Mutations in a nanobody designed against RaiA

The target was the ribosome-associated translation inhibitor RaiA from the Patescibacteria group.

Target sequence: MKLESIKYTGIESSPALNEYVEEKIATLSKYVENFGTPRDIRVELEKTTHHHQTGPFFRAEANINIPGHFFRAEQTADDIYDAIDMLKNDLERQLSDYSDKLRTKKRDGGQEMKNMLNYDESVGE

Starting nanobody, numbered sequentially along the chain: QVQLVESGGGLVQAGGSLRLSCAASGFTVSTANMYWYRQAPGKEREWVAAILKSYGYTEYADSVKGRFTISRDNAKNTVYLQMNSLKPEDTAVYYCYVKLSSDYWGQGTQVTVSA

Modelled complex:
């Protein structure tokens, strides 16, 4: 999975944040291995507007574009590193669910084709 | 018990500097996000600075950015607010704050900046 960009809004970029995002994104590569060529992921990190009484809040967003599908996740927290962790976990769940859906769809599609062609299958006829 | 004790406030001339301290007990400061707030007479309490548990990441309110620096000393379990280029508008009671299972506030320390 290829990190295309990190956009910073209301916070300054830093090597530490860049490395942390890259580290977390790298953990997602195993969920996209079978999607073909490297996927582009765009990340945004933002300090959001908040009431003066509550201190800063942070938003982390990611967009992953693959052939035929688009993933988006958004998470907020009072710690930017927590927001990034939650973002990674959300993306992990979405990618895993999609991979399982594709695997199930391919099996079901193949089975339906065989049944339709009256293949000599173990399924009772 | 969780306790926060601020110190270092006082009277200072405009353009001067002060360093506030927040001595913490009952928890380790490096494990929590730590905050400075301030409240001027007749105004709502406002956030000033934060230092996050993660990697010591810091953030500041726009009104103090470039003039104030939050830091921590893990060995002393203490958070600091270095205030430079002070203005009369910085006059307030300054509070240390942490959110753990509950909200904990220090007693506050008065900072008065004279013209």

All structures here were predicted, and every binding outcome was computed from them rather than measured.

1. The first mutant carried Ser54→Phe in the nanobody's CDR2, where the serine hydrogen-bonded to target Asp79 and rested against target Tyr81. Predicted binding was far weaker than for the starting design, which remained the running best. The mutant could not be placed reliably on the target. Phenylalanine has no hydroxyl to offer a carboxylate and needs much more room, so it probably suited this small polar site poorly.

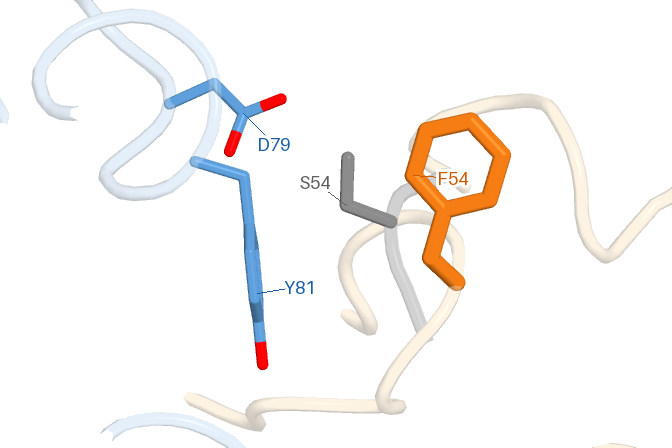
Ser54→Phe beside target Asp79 and Tyr81, with the old side chain in gray, the new one in orange and target residues in blue. Only one of the repeated predictions is pictured each time, with dashes for its possible hydrogen bonds; a bond that most other predictions lack is treated as absent in the text.

2. Tyr35→Val changed a CDR1 residue that lay against Pro56 in a target loop. Computed binding went down sharply, and the mutation was dropped. With no dependable model of the complex, the cause was uncertain. A short, branched valine may have failed to fill the space the ring occupied, whether at the interface or within the nanobody itself.

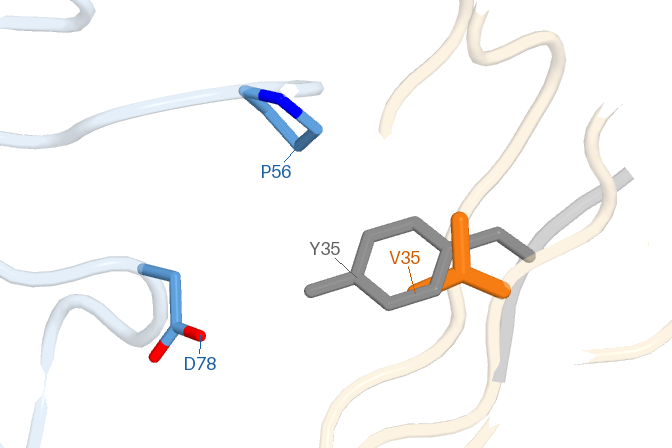
Tyr35→Val, shown with target Pro56 and Asp78.

3. Ala50→Val enlarged a CDR2 side chain that also touched target Pro56. This mutant outperformed the starting design in silico and became the running best. Val50 kept the contact with the proline, while the nanobody's Tyr35 no longer packed against it. Two extra methyl groups plausibly made a snugger nonpolar fit with the proline ring.

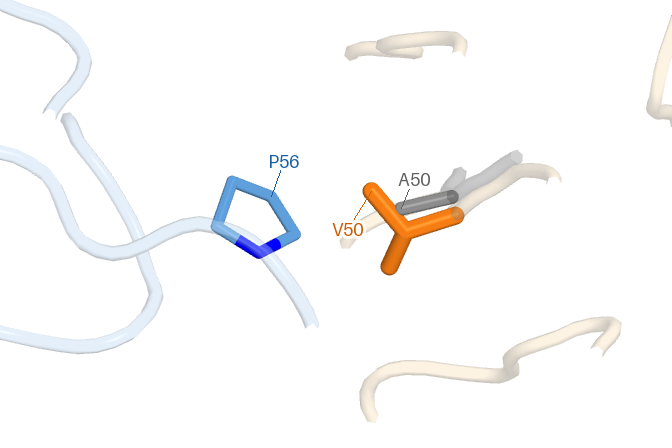
Ala50→Val next to target Pro56.

4. Tyr55→Phe removed the hydroxyl from a CDR2 ring that leaned on Tyr20 and Tyr81, both in target helices. Predicted binding was essentially unchanged, so the running best kept its tyrosine. Phe55 touched the same two target residues, suggesting that the ring made the contact and the hydroxyl added little.

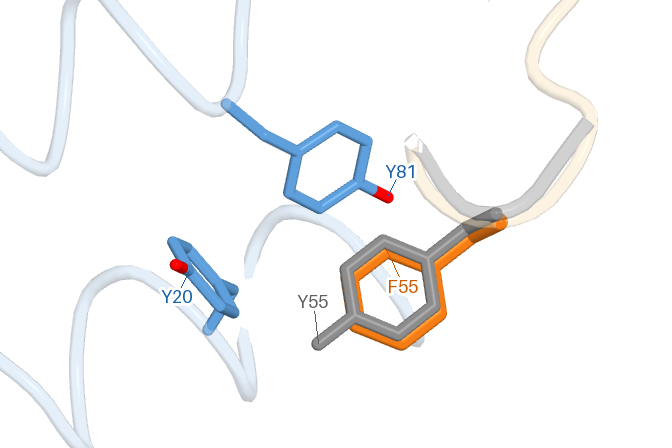
Tyr55→Phe with target Tyr20 and Tyr81.

5. Tyr57→His altered a CDR2 residue in contact with a hydrophobic patch of target Leu17, Phe58, Ile80 and Tyr81. Computed binding went up, and His57 joined Val50 in the running best. Of those partners, the histidine retained only Tyr81, so the contacts did not explain the gain. The smaller ring may have let the loop settle more comfortably, but that was only a guess.

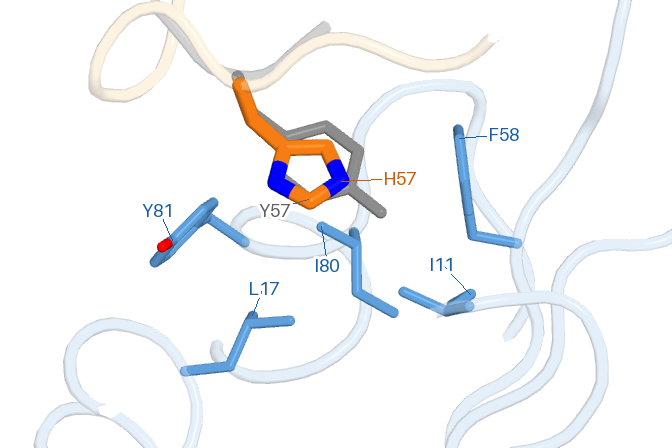
Tyr57→His among target Ile11, Leu17, Phe58, Ile80 and Tyr81.

6. This mutant combined Ser54→Pro in CDR2 with Tyr97→Phe in CDR3. In the running best, Ser54 hydrogen-bonded to target Asp79 through both backbone and side chain and touched target Tyr81, while Tyr97 had no persistent partner on the target. The pair underperformed badly in silico and was discarded. Neither new residue held a contact with the target. The nanobody's Asn33 traded its hydrogen bond to the target Asp78 backbone for one to Asp79, its Tyr37 lost the bond to the target Gly55 backbone, and its Lys53 lost the salt bridge to target Asp82. Proline has neither a backbone NH nor a hydroxyl to donate, which made it the likelier cause, although the two mutations were not separated.

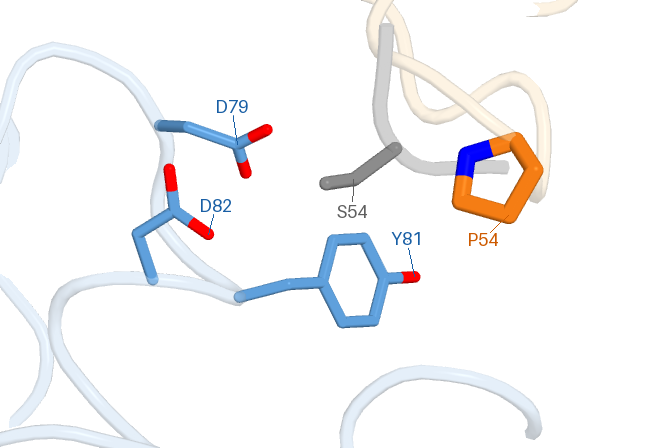
Ser54→Pro near target Asp79, Tyr81 and Asp82.

7. Ser101→Asp put a negative charge at a CDR3 position that made no lasting contact with the target. Computed binding stayed about level, and Ser101 was retained. The aspartate found no partner either, and was presumably too far from the target for its charge to matter.

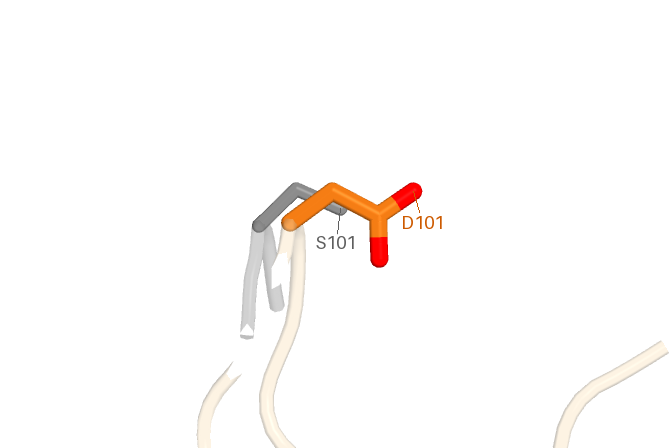
Ser101→Asp, with no target residue near enough to be drawn.

8. Leu52→Val and Tyr55→Met were made together in CDR2. Leu52 sat against target Phe58 and Asp79, and Tyr55 against target Tyr20 and Tyr81. Predicted binding was much weaker, and neither mutation was kept. The prediction did not settle on a trustworthy binding mode. Valine has less reach than leucine, and methionine replaces a flat ring with a flexible chain, so either or both could have loosened the loop's fit.

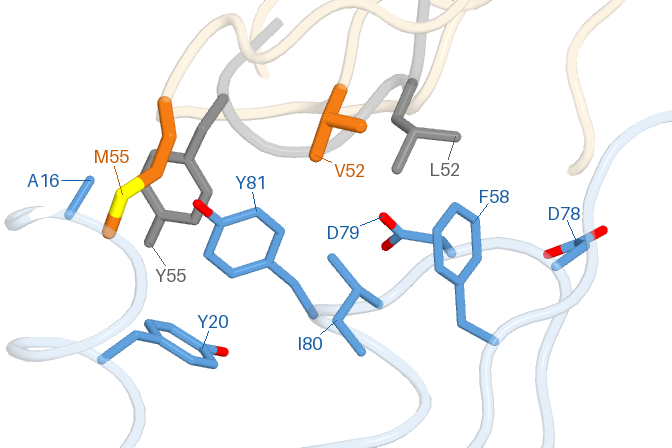
Leu52→Val and Tyr55→Met, with nearby target residues including Tyr20, Phe58, Asp79 and Tyr81.

9. Ser54→Gly and Tyr55→Glu changed two CDR2 neighbors, the serine that bonded to target Asp79 and the ring that met target Tyr20 and Tyr81. Computed binding fell steeply, leaving the running best as it was. No credible complex emerged. Glycine gave up the hydroxyl and would have made the loop more flexible, while glutamate gave up the ring and brought a negative charge toward an already acidic surface. Both were plausible liabilities, and their shares of the loss could not be told apart.

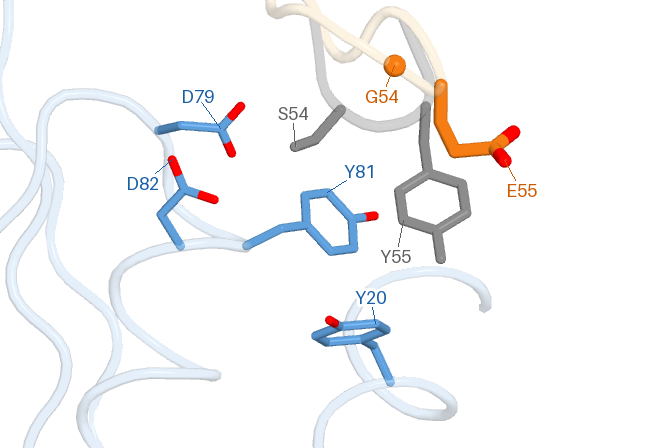
Ser54→Gly and Tyr55→Glu laid onto the earlier design's pose, with target Tyr20, Asp79, Tyr81 and Asp82.

10. Lys99→Tyr replaced a CDR3 lysine that had no consistent contact with the target. The mutant underperformed the running best by a wide margin in silico and was set aside. Its position on the target was uncertain, and no lost contact at this residue accounted for the result. The positive charge may have helped at a distance from the target's aspartates, or the bulky ring may have been hard to accommodate.

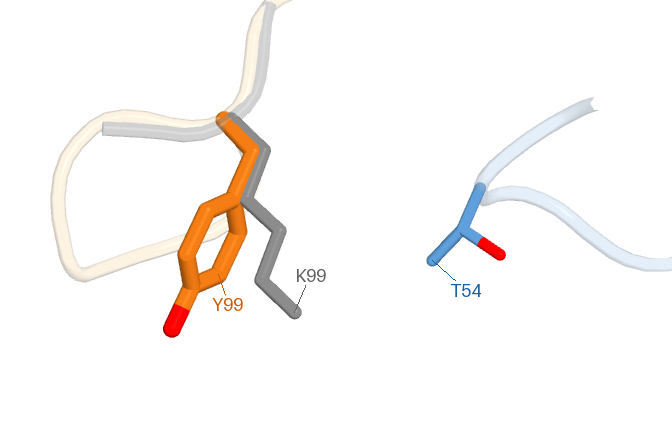
Lys99→Tyr laid onto the earlier design's pose, near target Thr54.

11. Tyr55→Phe was paired with Lys99→Arg. Tyr55 had been resting on target Tyr20 and Tyr81, and Lys99 had no regular partner. Predicted binding was stronger, and both mutations entered the running best. Phe55 preserved the two aromatic contacts, and Arg99 formed a new salt bridge with target Asp78. Arginine's longer reach and broad guanidinium group suit it to pairing with a carboxylate. Since Tyr55→Phe alone had been neutral in an earlier background, the arginine was the more probable source of the gain, though it was never tested alone.

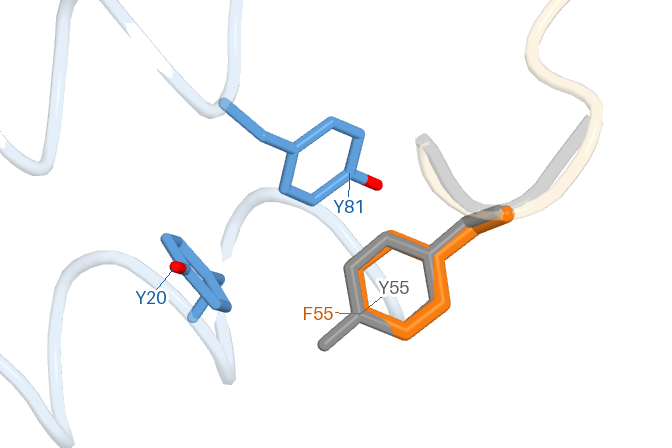
The Tyr55→Phe mutation of this pair, beside target Tyr20 and Tyr81.

12. Lys53→Asn came with Phe55→Tyr, both in CDR2. Lys53 formed salt bridges with target Asp79 and Asp82, and Phe55 lay against target Tyr20 and Tyr81. Computed binding went down a long way, and the pair was rejected. The nanobody adopted a different pose, with Asn53 only grazing target Glu22 and Tyr55 lying against target Glu19. Tyrosine had served at position 55 in earlier designs, so suspicion fell mainly on the neutral, shorter asparagine, which could not replace the lysine's two salt bridges.

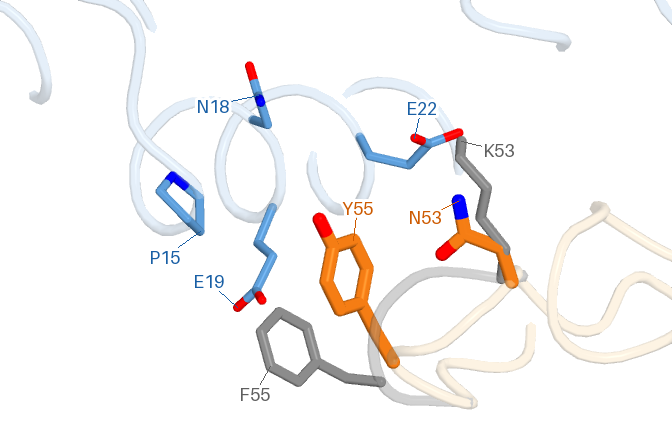
Lys53→Asn and Phe55→Tyr, with the old binder laid onto the new pose near target Pro15, Asn18, Glu19 and Glu22.

13. Phe55→Leu put an aliphatic side chain in place of the CDR2 ring that touched target Tyr20 and Tyr81. This mutant underperformed in silico, and Phe55 stayed. Leucine still reached Tyr81 but lost Tyr20. Hydrophobicity alone appeared insufficient, with the length and flat face of a ring needed to span both tyrosines.

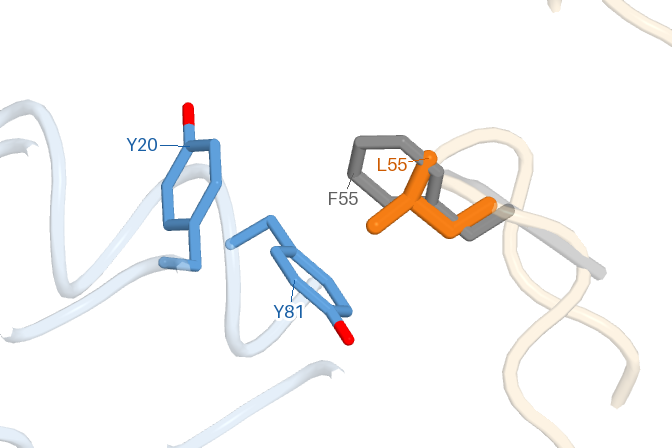
Phe55→Leu alongside target Tyr20 and Tyr81.

14. Arg99→Leu exchanged the CDR3 residue that formed a salt bridge with target Asp78. Predicted binding was far weaker, so the arginine was kept. The complex could not be modelled with confidence. Leucine cannot pair with a carboxylate, and together with the tyrosine result this suggested a preference for positive charge here, even when, as with lysine, no stable bridge formed.

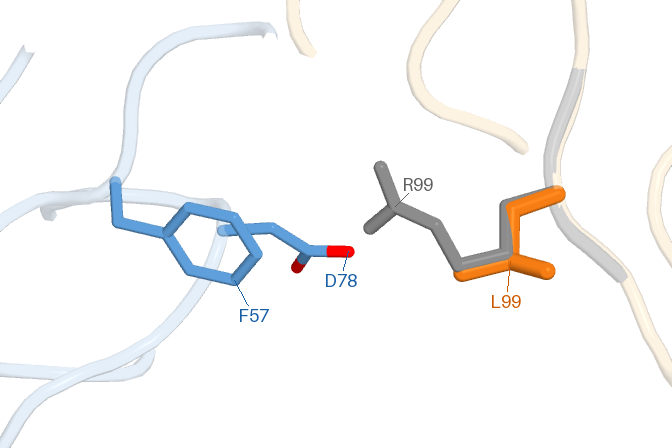
Arg99→Leu laid onto the earlier design's pose, with target Phe57 and Asp78.

15. Phe55→Gly removed the CDR2 side chain that contacted target Tyr20 and Tyr81. Computed binding dropped heavily, and the running best was unchanged. No convincing docked arrangement was found. The loss was greater than with leucine, consistent with giving up both tyrosine contacts instead of one, and extra backbone flexibility may have added to it.

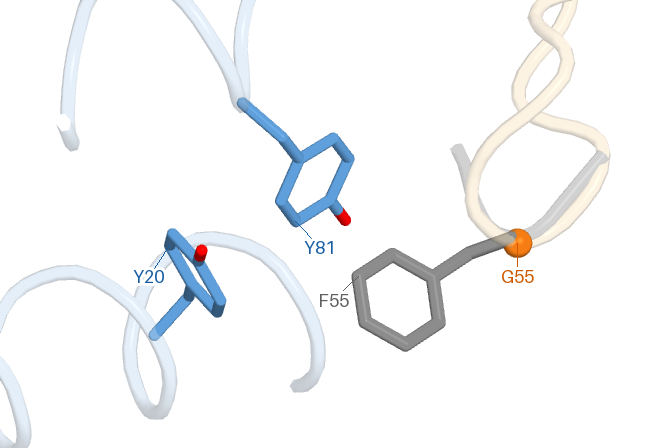
Phe55→Gly laid onto the earlier design's pose, facing target Tyr20 and Tyr81.

16. Tyr35→Arg changed a CDR1 residue that by then only brushed target Pro56 and Asp78. Predicted binding was much weaker, and the mutation was not carried forward. Arg35 made salt bridges with target Asp79 and Asp82 and also lay against Asp82, but it did so in a different pose. New salt bridges evidently did not make up for leaving the earlier arrangement. As valine had also fared poorly, Tyr35 may have helped shape the nanobody's binding face more than its light contacts implied.

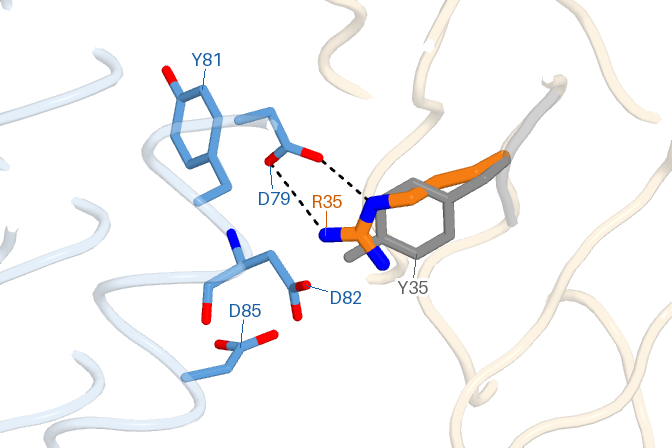
Tyr35→Arg, with the old binder laid onto the new pose near target Asp79, Tyr81, Asp82 and Asp85.

The overall best was mutant 11, carrying Ala50→Val, Tyr55→Phe, Tyr57→His and Lys99→Arg. Its interface was modelled with confidence, and its predicted binding was far stronger than that of the starting design.

Final nanobody: QVQLVESGGGLVQAGGSLRLSCAASGFTVSTANMYWYRQAPGKEREWVAVILKSFGHTEYADSVKGRFTISRDNAKNTVYLQMNSLKPEDTAVYYCYVRLSSDYWGQGTQVTVSA

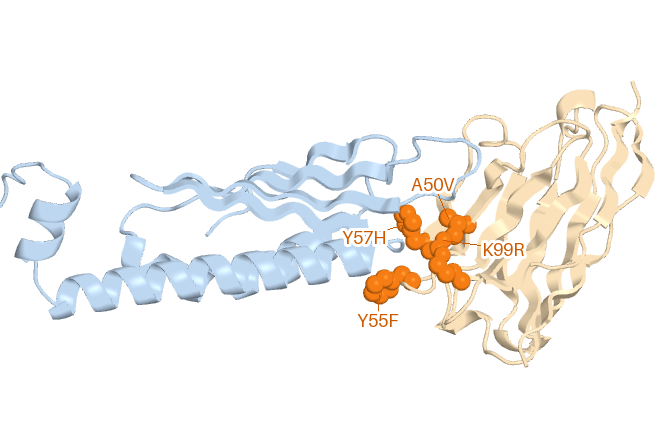
The whole final complex, with the target in pale blue, the nanobody in pale orange and the side chains that differ from the start as orange spheres.

The predictions favored a binder that met the target's Asp78, Asp79 and Asp82 with positive charges and hydrogen-bond donors. On the nanobody, that meant Lys53 bridging Asp79 and Asp82, a small Ser54 bonding to Asp79, and Arg99 and Asn33 engaging Asp78. They also favored an aromatic ring at binder position 55 across target Tyr20 and Tyr81, histidine over tyrosine at 57, valine over alanine at 50, and keeping Tyr35 and probably Leu52, which lay against target Phe58.

Other modelled contacts were never varied, so their side-chain preferences remained unknown. The binder's Tyr37, Glu46 and Trp47 lined the target loop from His52 to Pro56, its Glu59 and Tyr60 held target Lys47, and its Lys65 paired with target Glu12.

The predictions argued against removing the positive charge at binder position 99 and probably at 53, putting bulk or probably proline at 54, giving up the ring at 55, and replacing Tyr35, even with a residue that made new salt bridges.